# Supplementary Note: Side-chain changes in a three-helix contact surface on a tetratricopeptide repeat protein

## Sequences and site

The target was a tetratricopeptide repeat protein from *Winogradskyella*, possibly a single domain of it: MSDICLNHIENYWKTRTKISNQLFEEKQFEKALIDYKNAIYRSEVLNNHPSSCKELGIPFAQIYLVSCNNLINTYEELGNLSEVEKMLKRKIYFILHFKNSEHTDKTILQSELSRAALAYLNFTEQEGGHNKKQTQLYKTLKSEIRS

The starting binder was a 94-residue minibinder: MLEKLKKEIEKVTDKNELADKGKDLWKVIKKLADKISKEEFEQVIDAYVDFNKELYKLLFGEDLDDEEEEEIFKKAVDKFKKLVELMLDIINNK

Modelled complex:
């Protein structure tokens, strides 16, 4: 059955993302950040309705990954490296959650996982030191890259 | 359905149970969407997004300690209650 509310959410995401992309290209990174955040919050609603999104043809995983990448790029331009690390972890945790889901494209998620994991591991090696949670994530990512 | 959810949310203590209640709330939103104005619908969606933002942190959040998780859980329940009251107000003013 059609879910008009999810279609509304997706359309809002598309609109805010287009506006944010233009602001980003104009180097208005602080303004782009605000709109990219509004977009990712909408995409998080889609993530809680994976079977409905599949039925409607809403690519919720690609949408969320685009939002993650947009925030990462914007935080990099702003020099906010702590937020870059946070977003890399959020992206990775999302992929690990959905990679075996029947509602997502396994090949796309595995490719995105490999790239995000390498970026995160390189990032954390530059920062030095690992706490207990980072050590556990580190082990998981090395296992997923080799599998 | 809303009055039942209003009572049931007081008993929820687990994030997965909260997520299930959130899916029930979404079902009510879908049924209400055709019966309310565009402006009321936008208010309901915004309130659901506010609730879902907190719920998402609980379900997919990284590096949350027990105190952070409890605080976010309380915020999520508060947003749930506010959304229920918003929808009840909309329905009762028809």
């Amino acid at each position: 059955m059609s879910d008009i509310c999810l279609n509304h959410i997706e359309n809002y995401w598309k609109t805010r993302t287009k506006i944010s992309n233009q602001l980003f290209e104009e180097k208005q990174f602080e303004k782009a950040l605000i709109d990219y955040k509004n977009a990712i919050y909408r995409s998080e609603v889609l993530n809680n309705h994976p079977s409905s999104c599949k039925e409607l043809g809403i690519p919720f995983a690609q949408i969320y990954l685009v939002s993650c990448n947009n925030l990462i790029n914007t935080y990099e331009e702003l020099g906010n490296l702590s937020e870059v690390e946070k977003m890399l972890k959020r992206k990775i945790y999302f992929i690990l959650h959905f990679k075996n889901s029947e509602h997502t494209d396994k090949t796309i998620l595995q490719s995105e996982l490999s790239r995000a994991a390498l970026a995160y591991l390189n990032f954390t090696e530059q920062e030095g030191g690992h706490n207990k949670k980072q050590t556990q994530l580190y082990k998981t990512l090395k296992s997923e890259i080799r599998s | 359905m809303l009055e039942k959810l209003k009572k049931e949310i007081e008993k929820v203590t687990d994030k997965n149970e909260l997520a299930d209640k959130g899916k029930d709330l979404w079902k009510v939103i879908k049924k209400l969407a055709d019966k309310i104005s565009k402006e009321e619908f936008e208010q309901v969606i915004d309130a659901y997004v506010d609730f879902n933002k907190e719920l998402y942190k609980l379900l997919f959040g990284e590096d949350l300690d027990d105190e952070e998780e409890e605080e976010i859980f309380k915020k999520a329940v508060d947003k749930f209650k506010k959304l229920v009251e918003l929808m009840l107000d909309i329905i009762n003013n028809k």

Tetratricopeptide repeats are helical motifs that commonly mediate contacts between proteins. The site lay mostly on target helices, including Cys5, His8, Tyr41, Arg42, Glu44, Val45, Asn47, Lys89, Arg90 and Tyr93, with Asp3 and His49 in loops. The binder covered it with helix 2, helix 3 and the loop after helix 3.

Structures and outcomes alike were computed, not measured: the effects described are likely, but no experiment has verified them. Whether any of these designs binds is unknown. Each step introduced two mutations into the template, meaning the best design so far.

## The middle of helix 3 and the tryptophan of helix 2

The first step combined Ile45→Leu with Leu83→Ala. Ile45, on binder helix 3, packed against the target's His8, while Leu83, on helix 4, had no steady target contact. The double mutant was expected to be a stronger binder and became the template. Leu45 now lay against the target's Arg42, and Ala83 still touched nothing on the target. Several contacts elsewhere were lost, so the contacts do not explain the gain.

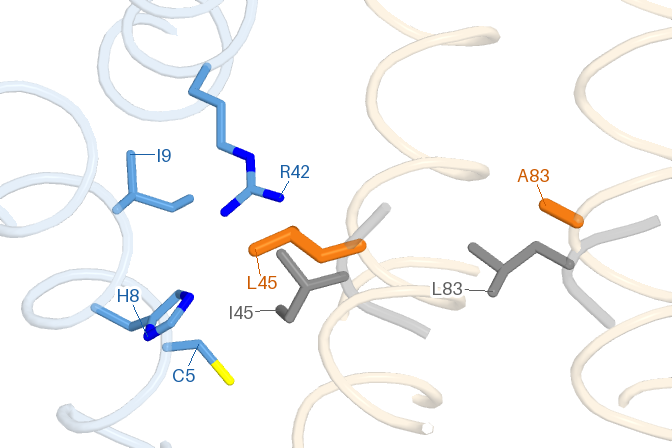
Ile45→Leu and Leu83→Ala, with the old side chains in gray, the new ones in orange and the target's Cys5, His8, Ile9 and Arg42 in blue. The close-ups each come from a single predicted structure, whose polar contacts are dashed; the text goes by what most predictions agree on, which may be fewer bonds.

Next came Phe41→Met and Glu42→Asp. Phe41 packed on the target's Cys5 and His8; Glu42 hydrogen-bonded to His8 and formed a salt bridge with Arg42. This pair was expected to be a far weaker binder, and the template was kept. The model gave no reliable placement for the variant, so its contacts are unknown. Loss of the aromatic ring at position 41 may have contributed.

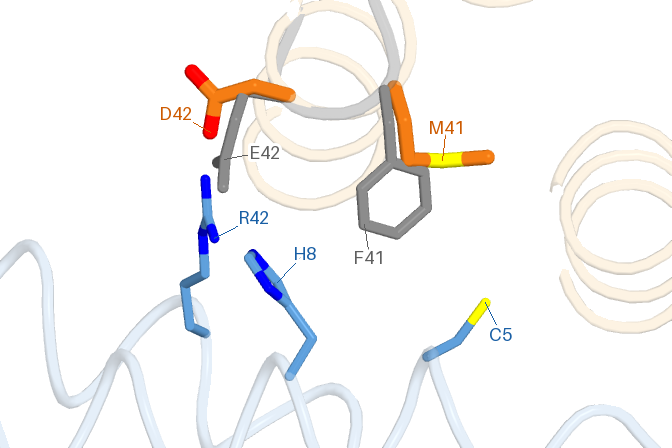
Phe41→Met and Glu42→Asp, laid onto the earlier design's pose, near the target's Cys5, His8 and Arg42.

Trp26→Phe was then tried alongside Glu42→Asp. On helix 2, Trp26 packed on the target's Cys5, Ile9, Val45 and His49 and also hydrogen-bonded to His49. A far weaker binder was expected, and the template stood. Phe26 still packed on Cys5, Ile9 and His49, and reached Leu6, but the hydrogen bond was gone; Asp42 kept its own bond to His8. Phenylalanine has no polar group to replace tryptophan's, which probably mattered.

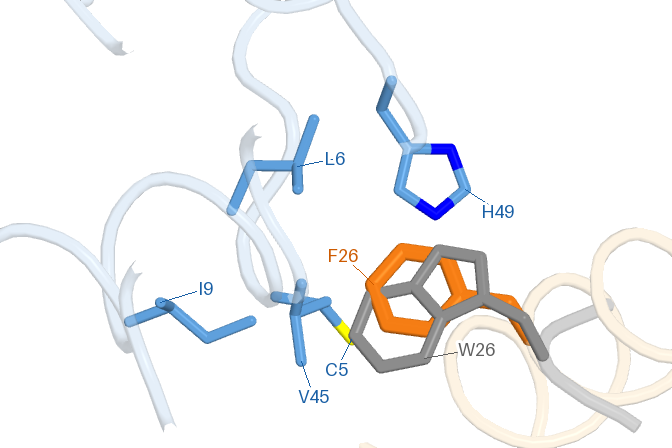
Trp26→Phe beside the target's Cys5, Leu6, Ile9, Val45 and His49.

The following step joined Leu45→Glu to Lys53→Phe. Leu45 packed on the target's Arg42, and Lys53, further along helix 3, packed on Tyr41. The result was expected to be a far weaker binder and was not carried forward. No trustworthy pose emerged. Glutamate put a charge where a nonpolar side chain had been, a plausible cost, though the effect of Phe53 cannot be separated from it.

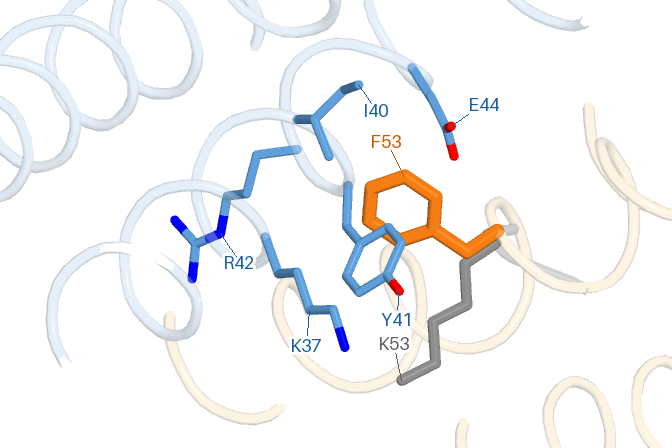
Lys53→Phe, laid onto the earlier design's pose, near the target's Lys37, Ile40, Tyr41, Arg42 and Glu44.

## The end of helix 3 and the loop after it

Phe60→Tyr and Glu62→Val were introduced together. Phe60, near the end of helix 3, packed on the target's His97; Glu62, in the loop, made only slight contact with Arg90. With both in place, the design was expected to be a stronger binder, and it became the new template. Tyr60 had no steady target contact, whereas Val62 packed on Lys89 and Tyr93. The likely benefit was nonpolar contact from valine, although the two mutations were not tested apart.

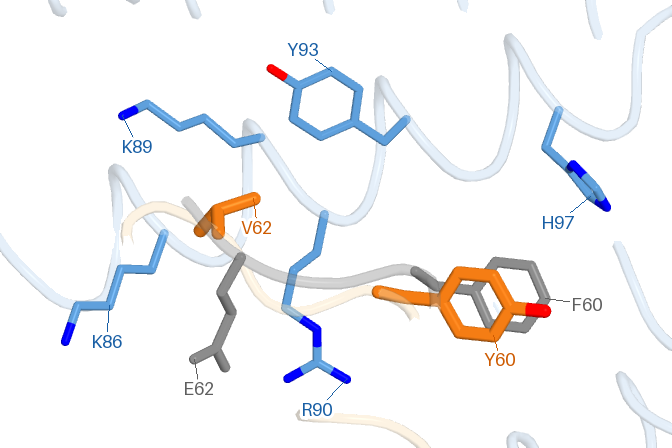
Glu62→Val and Phe60→Tyr near the target's Lys86, Lys89, Arg90, Tyr93 and His97.

## Polar and aromatic positions along helices 2 and 3

Lys30→Tyr was paired with Asn52→Glu. Lys30, on helix 2, lay loosely beside the target's Asp3 and Cys5; Asn52, on helix 3, packed on Val45 and hydrogen-bonded to Asn48. The variant was expected to be a far weaker binder, leaving the template unchanged. Its pose was too uncertain to read. Tyrosine removed a positive charge near an acidic residue, and glutamate replaced a neutral amide with a negative charge; either may have hurt.

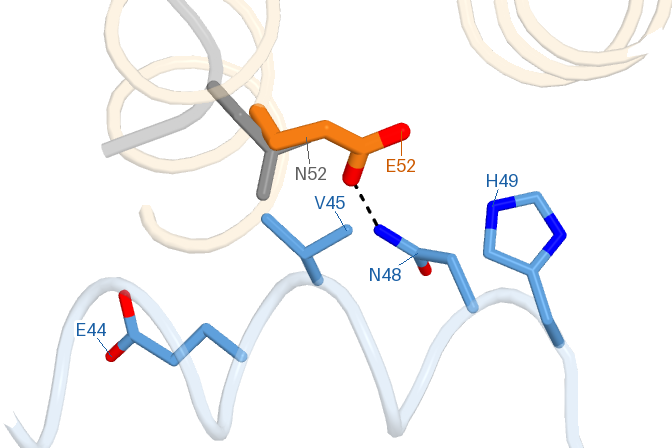
Asn52→Glu near the target's Glu44, Val45, Asn48 and His49.

Attention moved to Tyr56, on helix 3, which packed on the target's Glu44 and hydrogen-bonded to Asn47. Tyr56→Ala was combined with Glu42→Asp, where Glu42 now only grazed His8. The pair was expected to be a weaker binder, by a plain rather than a large margin, and was set aside. Ala56 kept only faint contact with Glu44 and Arg90, and Asp42 stayed marginal. Alanine has neither the ring nor the hydroxyl of tyrosine, which probably explains part of the loss.

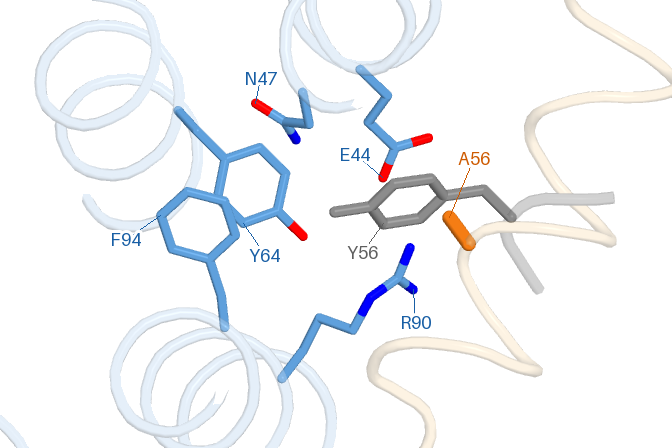
Tyr56→Ala near the target's Glu44, Asn47, Tyr64, Arg90 and Phe94.

Tyr56→Leu followed, together with Tyr48→Phe. Tyr48, also on helix 3, packed on the target's Val45. This variant was expected to be a far weaker binder, so the template remained. Its placement could not be resolved with confidence. Both mutations removed a hydroxyl, and leucine also removed a ring, so lost polarity and aromaticity are reasonable suspects.

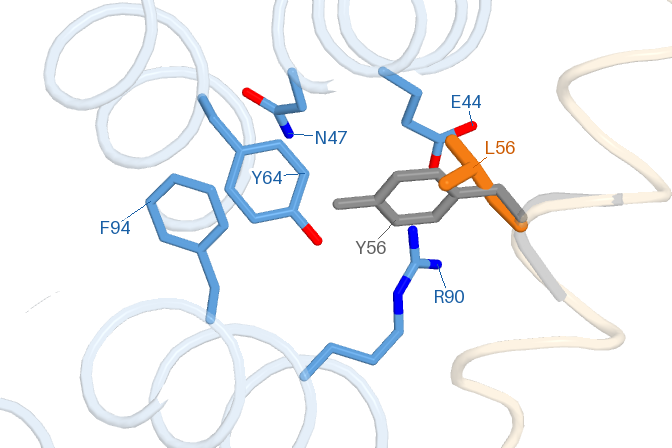
Tyr56→Leu, laid onto the earlier design's pose, near the target's Glu44, Asn47, Tyr64, Arg90 and Phe94.

A closer substitute, Tyr56→Phe, was tested with Glu42→Lys. Tyr56 and Glu42 had the same target contacts as before. Again a far weaker binder was expected, and nothing was carried forward. The modelled pose was unreliable. Phenylalanine keeps the ring but cannot hydrogen-bond to Asn47 through its side chain, a possible cause; the reversed charge at position 42 is another.

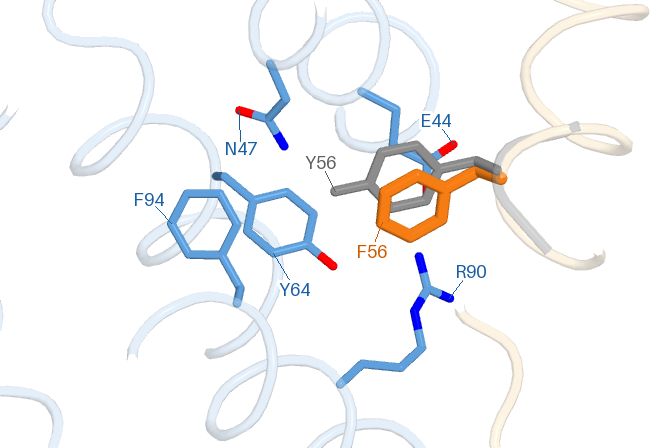
Tyr56→Phe, laid onto the earlier design's pose, near the target's Glu44, Asn47, Tyr64, Arg90 and Phe94.

Ala33→Leu and Asn52→Gln came next. Ala33, on helix 2, made light contact with the target's Ile4 and Cys5, while Asn52 packed on Val45 and hydrogen-bonded to Asn48. The combination was expected to be a far weaker binder and was dropped. No dependable pose was available. Both new side chains were larger, so crowding is one possibility.

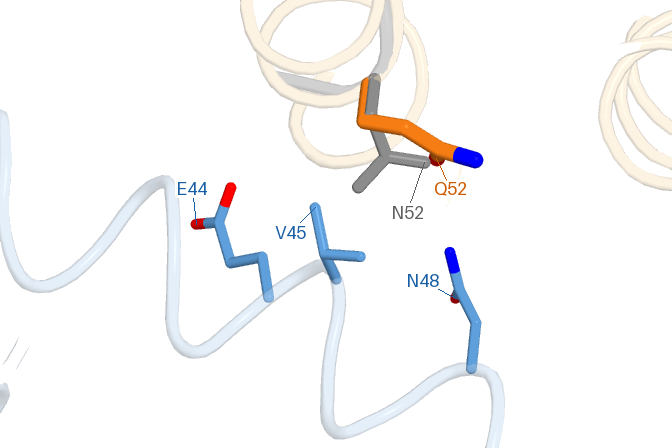
Asn52→Gln, laid onto the earlier design's pose, near the target's Glu44, Val45 and Asn48.

Trp26→Leu was examined with Lys53→Phe. Trp26 packed on the target's Cys5, Leu6, Val45 and His49 and hydrogen-bonded to His49; Lys53 packed on Tyr41. Predicted binding fell sharply: this was expected to be a far weaker binder, and the template was retained. The new contacts could not be determined. Leucine is smaller than tryptophan and has no polar group, which may account for some of the loss.

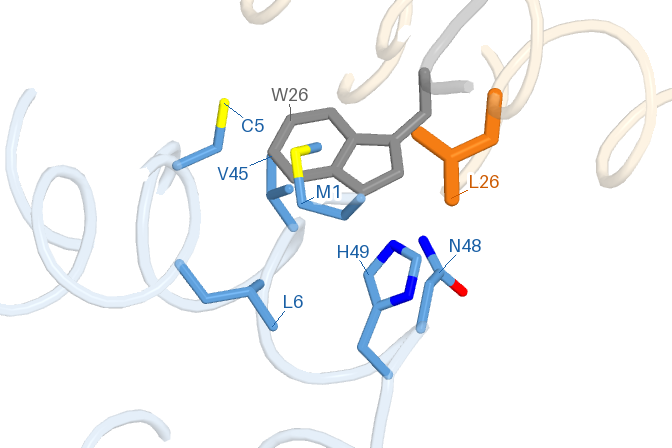
Trp26→Leu near the target's Met1, Cys5, Leu6, Val45, Asn48 and His49.

Both helix 3 tyrosines were then replaced by small polar residues, Tyr48→Ser and Tyr56→Asn. Tyr48 packed on the target's Val45; Tyr56 packed on Glu44 and hydrogen-bonded to Asn47. The variant was expected to be a far weaker binder and was not kept. Asn56 preserved both contacts and added a side-chain hydrogen bond to the backbone of Glu44, but Ser48 hardly reached Val45. The missing aromatic surface probably outweighed the added polar contact.

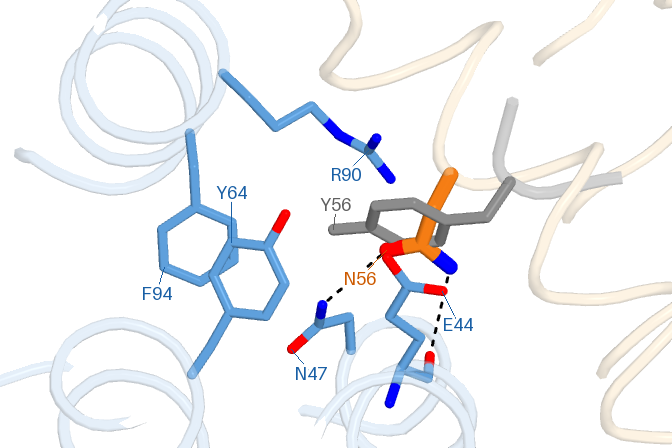
Tyr56→Asn near the target's Glu44, Asn47, Tyr64, Arg90 and Phe94.

## Helix 2 and position 45

Ile29→Ala was combined with Leu45→Ile, which restored the original residue at position 45. Ile29, on helix 2, made slight contact with the target's Cys5, and Leu45 packed on His8. The pair was expected to be a stronger binder and replaced the template. Ala29 touched Cys5 as lightly as before, while Ile45 packed on both Cys5 and His8. That extra nonpolar contact may have helped, but neither mutation was isolated.

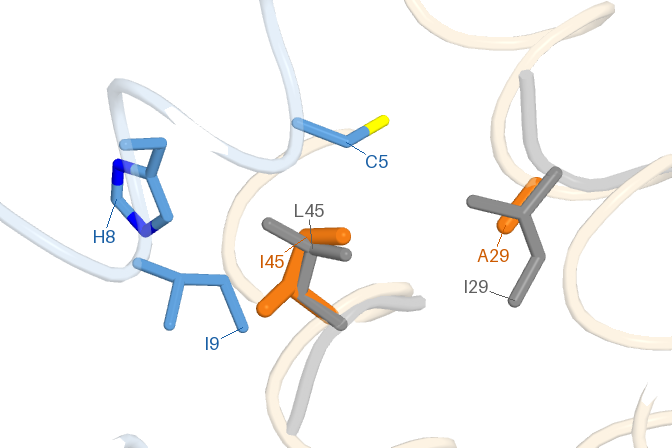
Leu45→Ile and Ile29→Ala near the target's Cys5, His8 and Ile9.

Trp26→Phe returned, this time with Lys27→Glu. Trp26 had the same packing and hydrogen bond as in the leucine test; Lys27, also on helix 2, had no steady target contact. The outcome was expected to be a far weaker binder, and the template held. Phe26 packed on Cys5, Leu6, Ile9, Val45 and His49 but made no hydrogen bond, and Glu27 touched nothing steadily. Loss of that polar contact is the likeliest visible reason.

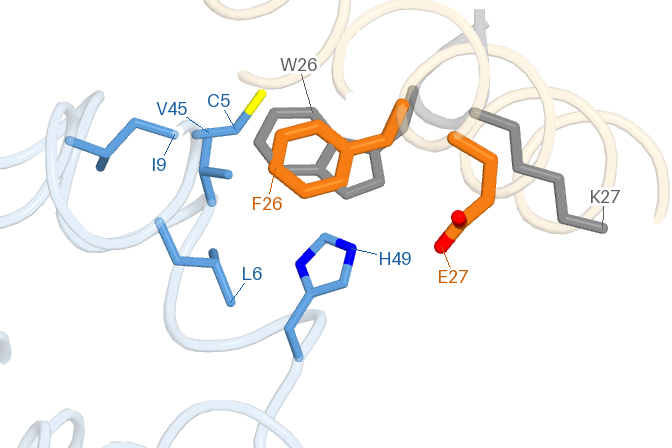
Trp26→Phe and Lys27→Glu near the target's Cys5, Leu6, Ile9, Val45 and His49.

## The loop and helix 3 together

Tyr56→Glu was joined by Val62→Leu. Tyr56 packed on the target's Glu44 and hydrogen-bonded to Asn47; Val62 packed on Lys86, Lys89, Arg90 and Tyr93. This design was expected to be a far weaker binder and was rejected. Glu56 sat close to the like-charged Glu44 and lost the bond to Asn47, while Leu62 kept only Lys89 and Tyr93. Charge repulsion probably contributed.

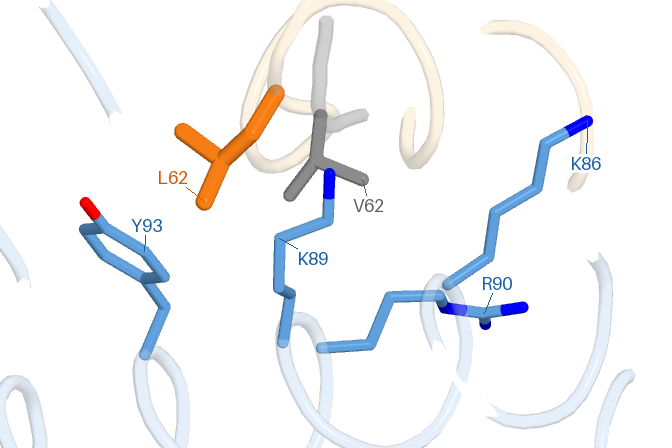
Val62→Leu near the target's Lys86, Lys89, Arg90 and Tyr93.

The last step paired Ile45→Leu with Lys53→Arg. Ile45 packed on the target's Cys5 and His8, and Lys53 on Tyr41. The double mutant was expected to be a far weaker binder, so the template was unchanged. Leu45 kept His8 but lost Cys5, Arg53 still packed on Tyr41, and Trp26 lost its hydrogen bond to His49. These modest changes do not fully explain so large a drop.

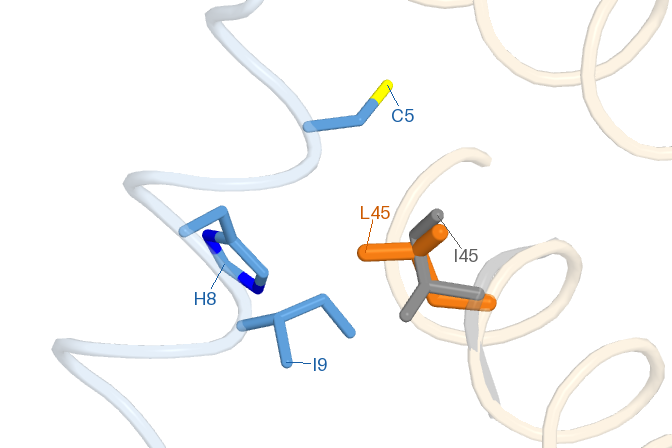
Ile45→Leu near the target's Cys5, His8 and Ile9.

## The final design

The best design was the one formed by Ile29→Ala and Leu45→Ile. Relative to the start it carried Ile29→Ala, Phe60→Tyr, Glu62→Val and Leu83→Ala, with isoleucine again at position 45, and it was expected to be a far stronger binder than the start: MLEKLKKEIEKVTDKNELADKGKDLWKVAKKLADKISKEEFEQVIDAYVDFNKELYKLLYGVDLDDEEEEEIFKKAVDKFKKAVELMLDIINNK

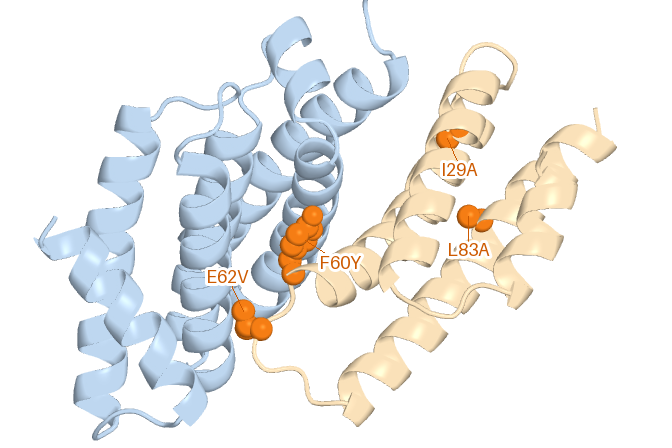
The whole final complex, with the target in pale blue, the binder in pale orange and the side chains that differ from the start as orange spheres.

## What this target wants from a binder

The predictions favored tryptophan at position 26, where it filled a patch formed by the target's Cys5, Leu6, Val45 and His49 and hydrogen-bonded to His49. Phenylalanine, with two different partners, and leucine, with one, were all expected to be far weaker. Tyrosine was favored at position 56, beside Glu44 and Asn47: alanine, leucine, phenylalanine, asparagine and glutamate all accompanied weaker predictions, and an acid there faced Glu44's like charge.

The evidence was thinner elsewhere, because mutations always came in pairs. Phe41 and Tyr48 appeared to supply useful aromatic surface, and Asn52 a compact amide for Asn48. Lys30 suited the acidic Asp3, and Lys53 was never replaced without a large predicted loss. Position 45 was best kept nonpolar, but the choice between isoleucine and leucine was unsettled, since each appeared in an improved design. In the loop, a nonpolar residue at position 62 seemed to suit Tyr93 and its neighbors better than glutamate; whether valine surpasses leucine remains open. Asp46, Val49 and Asp63 made contacts in the final model but were never varied.

Overall, the predictions favored keeping the large aromatic residues with their polar groups, and avoiding smaller substitutes at positions 26 and 56 and added negative charge near Glu44.